Nanobody design against an RNA-binding protein

Our target is an RNA-binding protein, or possibly one domain of it: MRDVPIRDEVIRLGQLLKYSGLVDSGTEAKHVLTEGLVQVNGEPESRRGRQLRAGDVVALKGDDEPVRITPCPT

Our starting binder is this nanobody: EVQLVESGGGLVQPGGSLRLSCAASGFTISDYSMSWVRQAPGKGLEWIGRIRIVGLPTYNPSLKSLVTISRDNSKNTLYLQMNSLRAEDTATYYCARGSSRRGYFTYWGQGTTVTVSS

In silico complex, binder last:
């Protein structure tokens, strides 16, 4: 589990995938979402606009290390 | 126990080709994304590419014309084909389990060294 702090209260899933380094580009984010590889809190998610908050967990199927969203440190 | 063991490194002439192997044990290779990464002497890690559980391999754009990633699920083995090798391709080559271009991998191989010398 790798913690990824966000600046705002909310980040969209497509932005989180790029920001966290799970993918390299918006095109790749679209591909992994379309291919059914993305899970949010253990459930499949295909919407790149899904809003995420601190405590949410994002995983790629086939990878060992999920990302947990955390608040921005002060 | 998850293990990754790279092999096939060695000395090769500029312009030559080489195929590296990564033998996986303790897991089924087709259930995981896999990556190749390299480190030249005195340099940081450079991600070469990956193959996810579905879809075609993806490569570092600067290396795309030189490399091909494949796997043989019956041998539980990942491959890196390298062509038109240059002195700057001299590095230790690692396989890793996962897809992260930023190198966020839990499981790595010990590496195999490729030297390209004229």
């Amino acid at each position: 589990m790798r913690d990824v702090p966000i600046r705002d209260e909310v980040i969209r899933l497509g932005q989180l995938l790029k920001y966290s380094g799970l993918v390299d580009s918006g095109t790749e984010a679209k591909h992994v979402l379309t291919e059914g590889l993305v899970q949010v809190n253990g459930e499949p998610e295909s919407r790149r606009g899904r809003q995420l908050r601190a405590g949410d967990v994002v995983a790629l199927k086939g990878d060992d290390e999920p990302v947990r969203i955390t608040p921005c440190p002060t | 126990e998850v293990q990754l063991v790279e092999s096939g490194g060695g000395l090769v002439q500029p312009g030559g080709s080489l195929r590296l192997s990564c033998a996986a044990s303790g897991f089924t290779i087709s259930d995981y994304s896999m990556s190749w990464v390299r480190q030249a002497p005195g340099k940081g890690l450079e991600w070469i590419g990956r193959i996810r559980i579905v879809g075609l391999p993806t490569y570092n754009p600067s290396l795309k014309s030189l490399v091909t990633i494949s796997r043989d699920n019956s041998k539980n083995t990942l491959y890196l084909q390298m062509n038109s090798l240059r002195a700057e391709d001299t590095a230790t080559y690692y396989c890793a389990r996962g897809s992260s271009r930023r190198g966020y991998f839990t499981y790595w191989g010990q590496g195999t060294t490729v030297t390209v010398s004229s």

The site spans target helices carrying K18, Y19, E28, H31, V32 and E35, loops containing G21 to D24, L37 and K61 to D64, and strand residues R2 and L60. Numbering runs sequentially along each chain, without an antibody scheme. Every structure and binding effect here is computed rather than measured. Each design is made from, and compared with, the best so far, called the parent.

Would R52N/R97M/S100I/R102S hurt how this binder sticks to the target? Yes, it's predicted to hurt badly. In the parent, R52 and R97 form salt bridges with target E28 and D64, and R102 hydrogen-bonds to the target backbone. No reliable pose emerges without them, plausibly because an acidic site loses its positive partners.

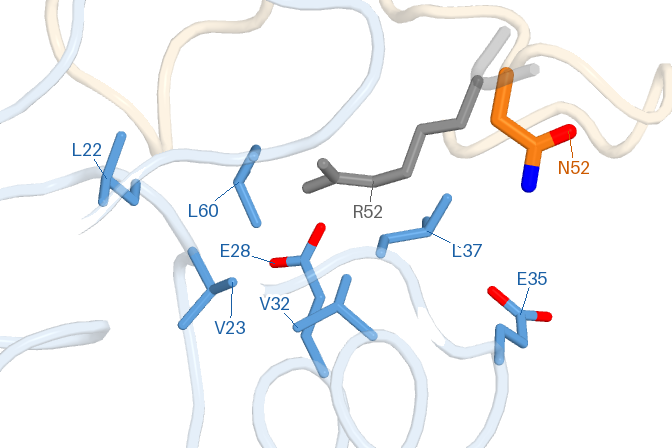
R52N is overlaid on the parent's pose near target E28 and V32, with the old side chain gray, the new orange and target residues blue. In every panel, a dashed line is a polar contact in that particular model; the text counts only contacts that most of the models share.

What happens to binding if we go with R101K/R102I/Y107H? Predicted binding gets much weaker. K101 gains a salt bridge to target D24, but isoleucine cannot reproduce R102's hydrogen bonds to the backbone of target K18 and Y19, and H107 only grazes target D64. The losses seem to outweigh the gains.

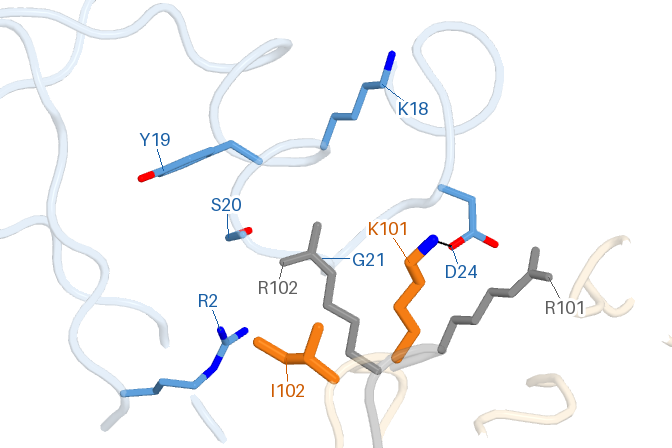
R102I and R101K are shown with target R2, K18, Y19 and D24.

Does S33G/R97L/S99N cost us anything in binding? Yes, a great deal is expected to be lost. The parent's S33 and S99 hydrogen-bond to target D63, while R97 pairs with neighbouring D64. Changing them together may release that loop, though the new pose is too uncertain to tell.

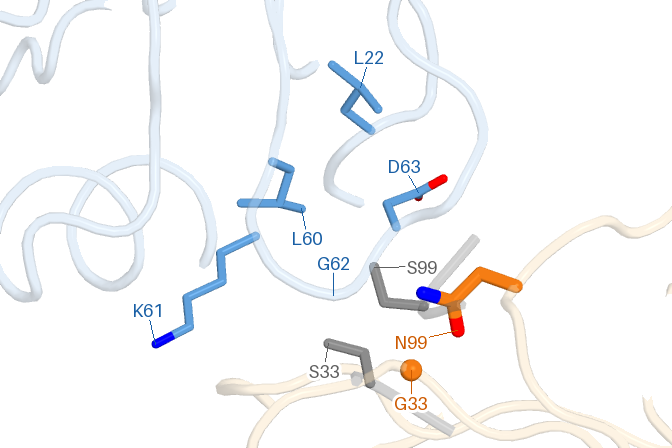
S99N and S33G appear beside target G62 and D63.

Would Y32N/R52F/V54H/G55N hurt the binder's hold? Yes, severely, by prediction. We give up R52's salt bridge and put a larger, polar histidine where V54 rests against target E35 and L37. With no dependable pose, we cannot single out a culprit.

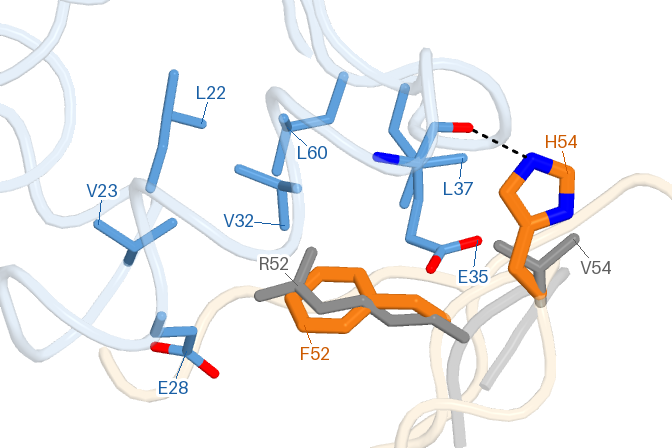
R52F and V54H are shown with target E28, V32, E35 and L37.

What happens if we choose R97H/S99H/S100H? Modelled binding falls sharply. Histidine is mostly neutral, a poor substitute for arginine opposite target D64, and its ring may crowd the space the serines occupy near target D63. The binder cannot be placed with confidence.

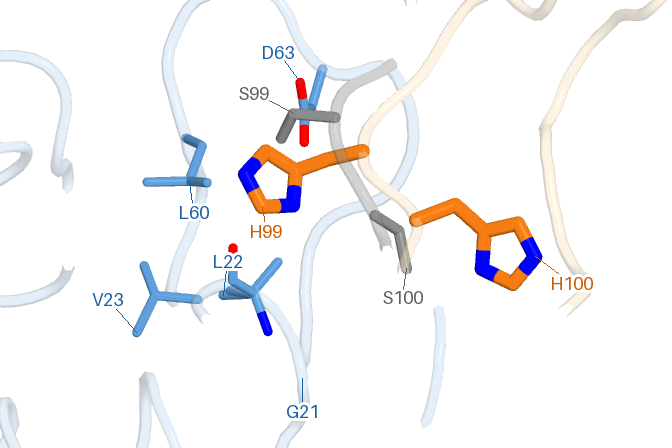
S99H and S100H are overlaid on the parent's pose near target G21 and D63.

Does S33N/V54D/Y104K/T106S cost us anything? Yes, predicted binding is weaker. N33 keeps serine's bonds and adds a hydrogen bond to the backbone of target K61. D54 bonds to target H31 but gives up packing against E35 and L37, perhaps repelled by the glutamate. K104 loses tyrosine's contact with target R2.

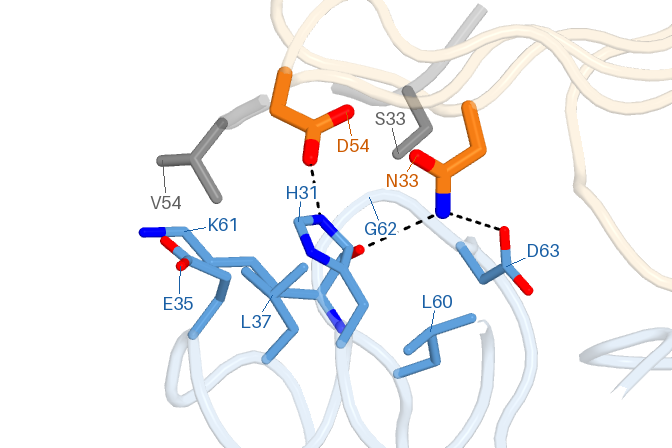
S33N and V54D appear with target H31, E35, K61 and D63.

Would S33N/V54T/L56Y hurt how the binder sticks? No, it's predicted to help, actually. N33 again reaches the backbone of target K61. T54, shaped like valine but bearing a hydroxyl, hydrogen-bonds to target H31 while staying against E35 and L37. Y56 lies against target E28 and H31, where leucine made no lasting contact. Any of these may contribute, and all carry forward in the new parent.

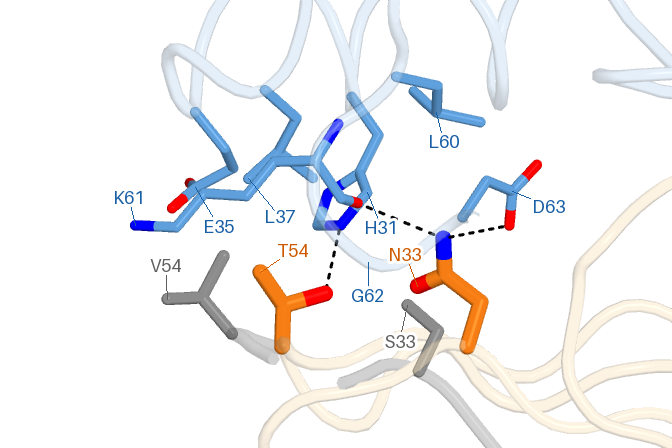
S33N and V54T appear with target H31, L37, K61 and D63.

What happens to binding with N33S/T54V/Y56L/Y104K? It is expected to get far weaker. The reversions surrender the added contacts with target K61, H31 and E28, and K104 again leaves target R2. Lysine may be repelled by that arginine, but we cannot separate its effect from theirs.

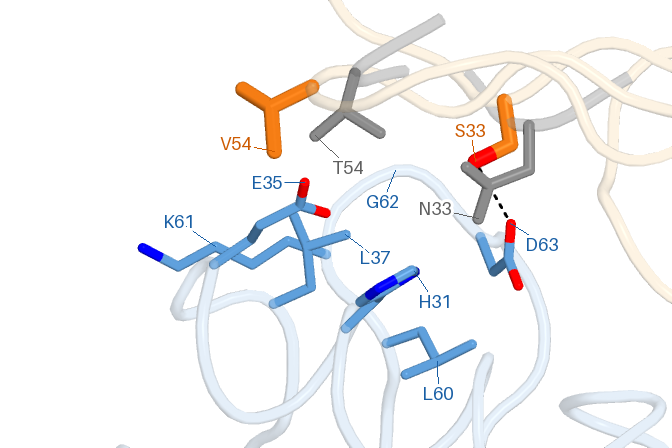
N33S and T54V are shown with target H31, L37 and K61.

Does Y32T/S100H/R101Y cost us binding? Yes, the computed loss is large. In this parent, R101 bonds to the backbone of target G21 and forms a salt bridge with D24, whereas Y101 finds no steady partner. That is a plausible cause, since binder positions 32 and 100 only brush the target before and after.

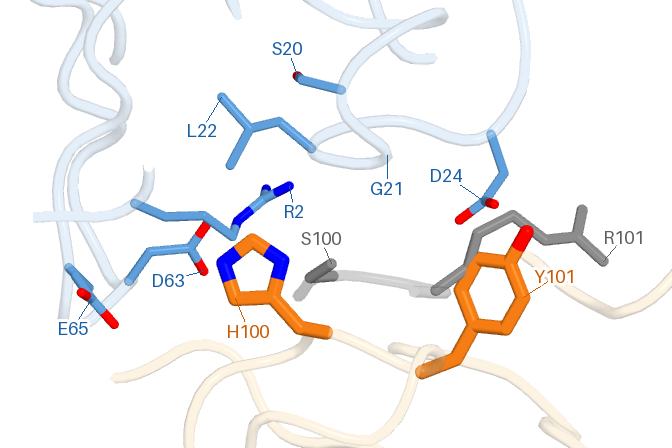
R101Y and S100H appear with target R2, G21 and D24.

Would R52P/T54I/T106E/Y107V hurt binding? Yes, it's predicted to hurt greatly, and no trustworthy pose results. Proline removes the salt bridge to target E28 and constrains the binder's backbone, isoleucine lacks the hydroxyl for target H31, and E106 brings negative charge to a position beside target D64.

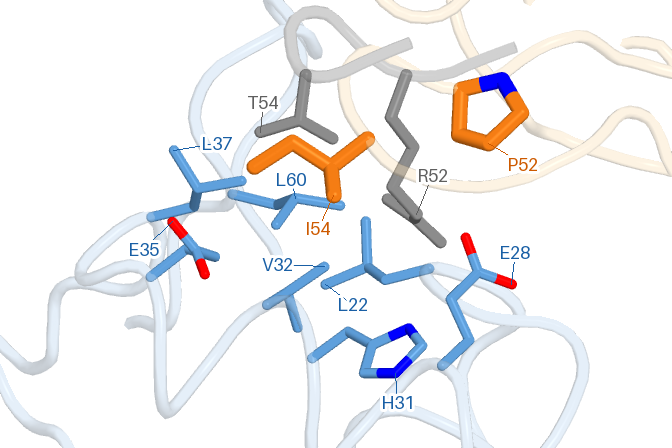
T54I and R52P are shown with target E28, H31 and V32.

What happens if we go with Y32K/R52F/T58S/G103E? Predicted binding improves. K32 forms a salt bridge with target D64, which tyrosine hardly reached. F52 gives up arginine's salt bridge but lies against E28, H31 and V32 on the target helix. S58 keeps the hydrogen bond to target E28, and E103 makes no stable target contact. So position 52 can do without a charge in this setting, perhaps because binder R50 also pairs with E28. All four substitutions pass into the new parent.

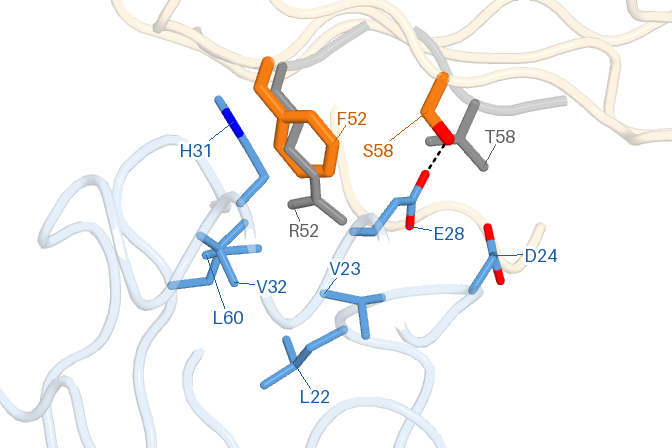
R52F and T58S appear with target E28, H31 and V32.

Does K32L/F52W/S58H/T106K cost us anything? Yes, modelled binding drops steeply. W52 touches more of the target, and H58 hydrogen-bonds to target D24. However, L32 and K106 both lose bonds to target D64, and binder R50 and R101 lose bonds to the target backbone. Broader contact in one place need not make a better interface.

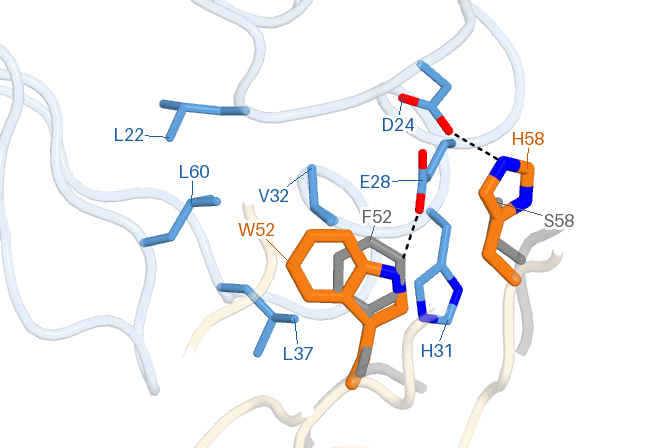
F52W and S58H are shown with target D24, E28, V32 and L60.

Would K32Y/F52R/S58A/Y104K hurt the binder's grip? Yes, a large loss is predicted. R52 regains its salt bridge to target E28, but A58 cannot hydrogen-bond there, Y32 offers target D64 no charge, and K104 loses touch with target R2. The restored arginine apparently cannot compensate.

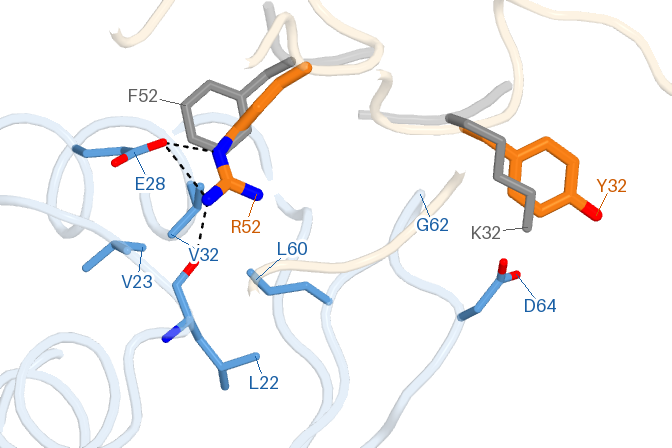
F52R and K32Y appear with target E28, V32 and D64.

What happens to binding with I53W/Y56T/S99T/R101E? It is computed to be much weaker, with no convincing pose. Tryptophan may be too large where I53 fits against target L37, K61 and G62. T56 removes the ring beside target H31, and glutamate cannot donate R101's hydrogen bonds to the backbone of target K18 and Y19.

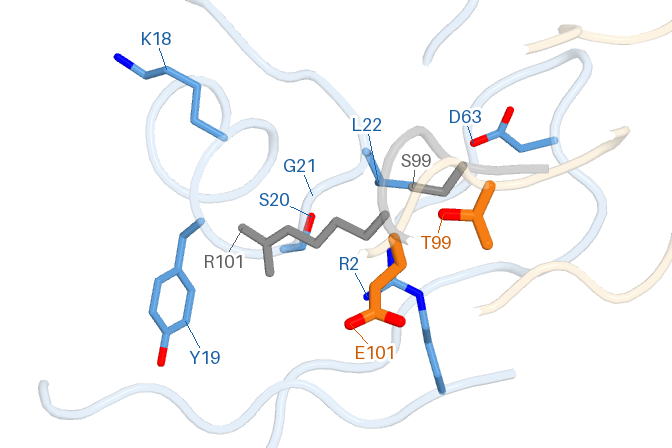
R101E and S99T are overlaid on the parent's pose near target K18, Y19 and G21.

Does F52L/T54A/R97N cost us binding? Yes, heavily, according to the prediction. L52 no longer reaches target H31 and V32, A54 loses threonine's hydrogen bond and most of its packing, and N97 offers target D64 a hydrogen bond in place of a salt bridge. These smaller side chains probably hold the site more loosely.

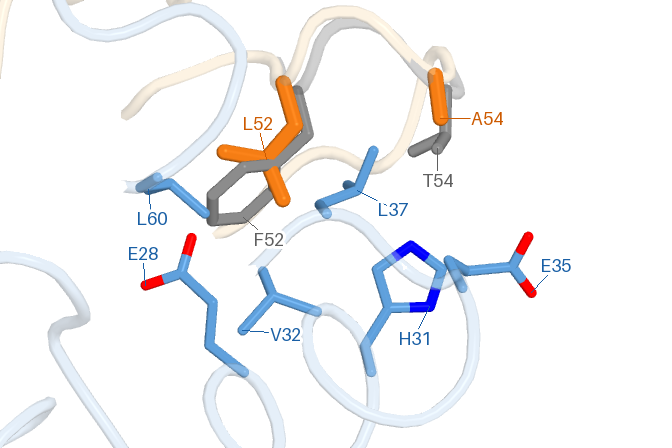
F52L and T54A are shown with target E28, H31, V32 and L37.

Would D31S/S58K/S99R hurt how this binder sticks? Yes, it's expected to hurt a lot. R99 replaces serine's bond to the backbone of target G21 with a positive charge near target R2, suggesting repulsion. K58 loses the hydrogen bond to target E28 without forming a salt bridge, while binder position 31 stays peripheral.

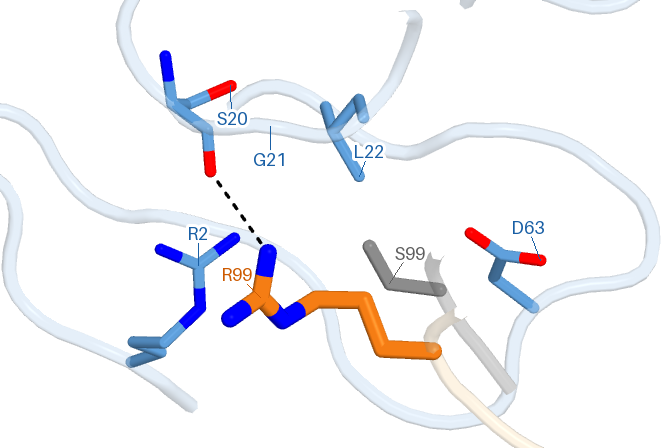
S99R appears with target R2, G21 and D63.

The best design overall carries Y32K/S33N/R52F/V54T/L56Y/T58S/G103E and is predicted to bind far better than the start, with a confidently modelled interface: EVQLVESGGGLVQPGGSLRLSCAASGFTISDKNMSWVRQAPGKGLEWIGRIFITGYPSYNPSLKSLVTISRDNSKNTLYLQMNSLRAEDTATYYCARGSSRREYFTYWGQGTTVTVSS

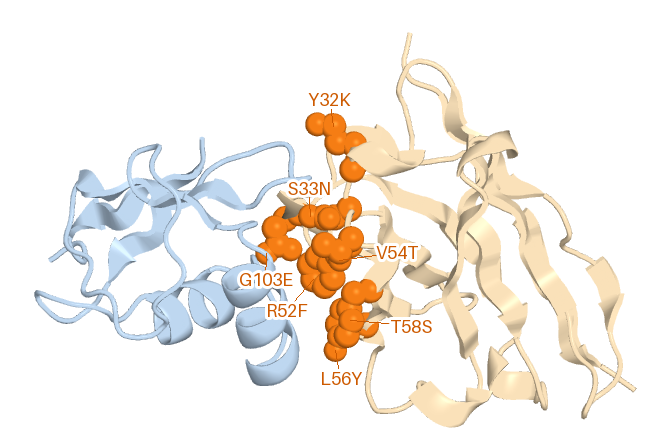
The final complex has the target in pale blue, the binder in pale orange and side chains that differ from the start as orange spheres.

So what does this target want? Because substitutions came in groups, each position's preference is an inference. At the target's K61 to D64 loop, the predictions favor positive binder residues K32 and R97 and hydrogen-bonding N33 and T106. Along the target's E28 to L37 stretch, they favor a CDR2 with aromatic F52 and Y56, aliphatic I53, small hydroxyl-bearing residues at 54 and 58, and R50 to pair with E28. In CDR3, they favor small serines at 99 and 100 and arginine at 101 for bonding to the target backbone, with Y104 against target R2.

The predictions disfavor designs that strip away partners of target D63 and D64, put acids at binder positions 54, 101 or 106, or shrink the side chains facing the helix. Although much of the site is acidic, they also disfavor designs with positive charge at binder positions 99 or 104, near target R2. Charge appears to pay where it meets a specific partner.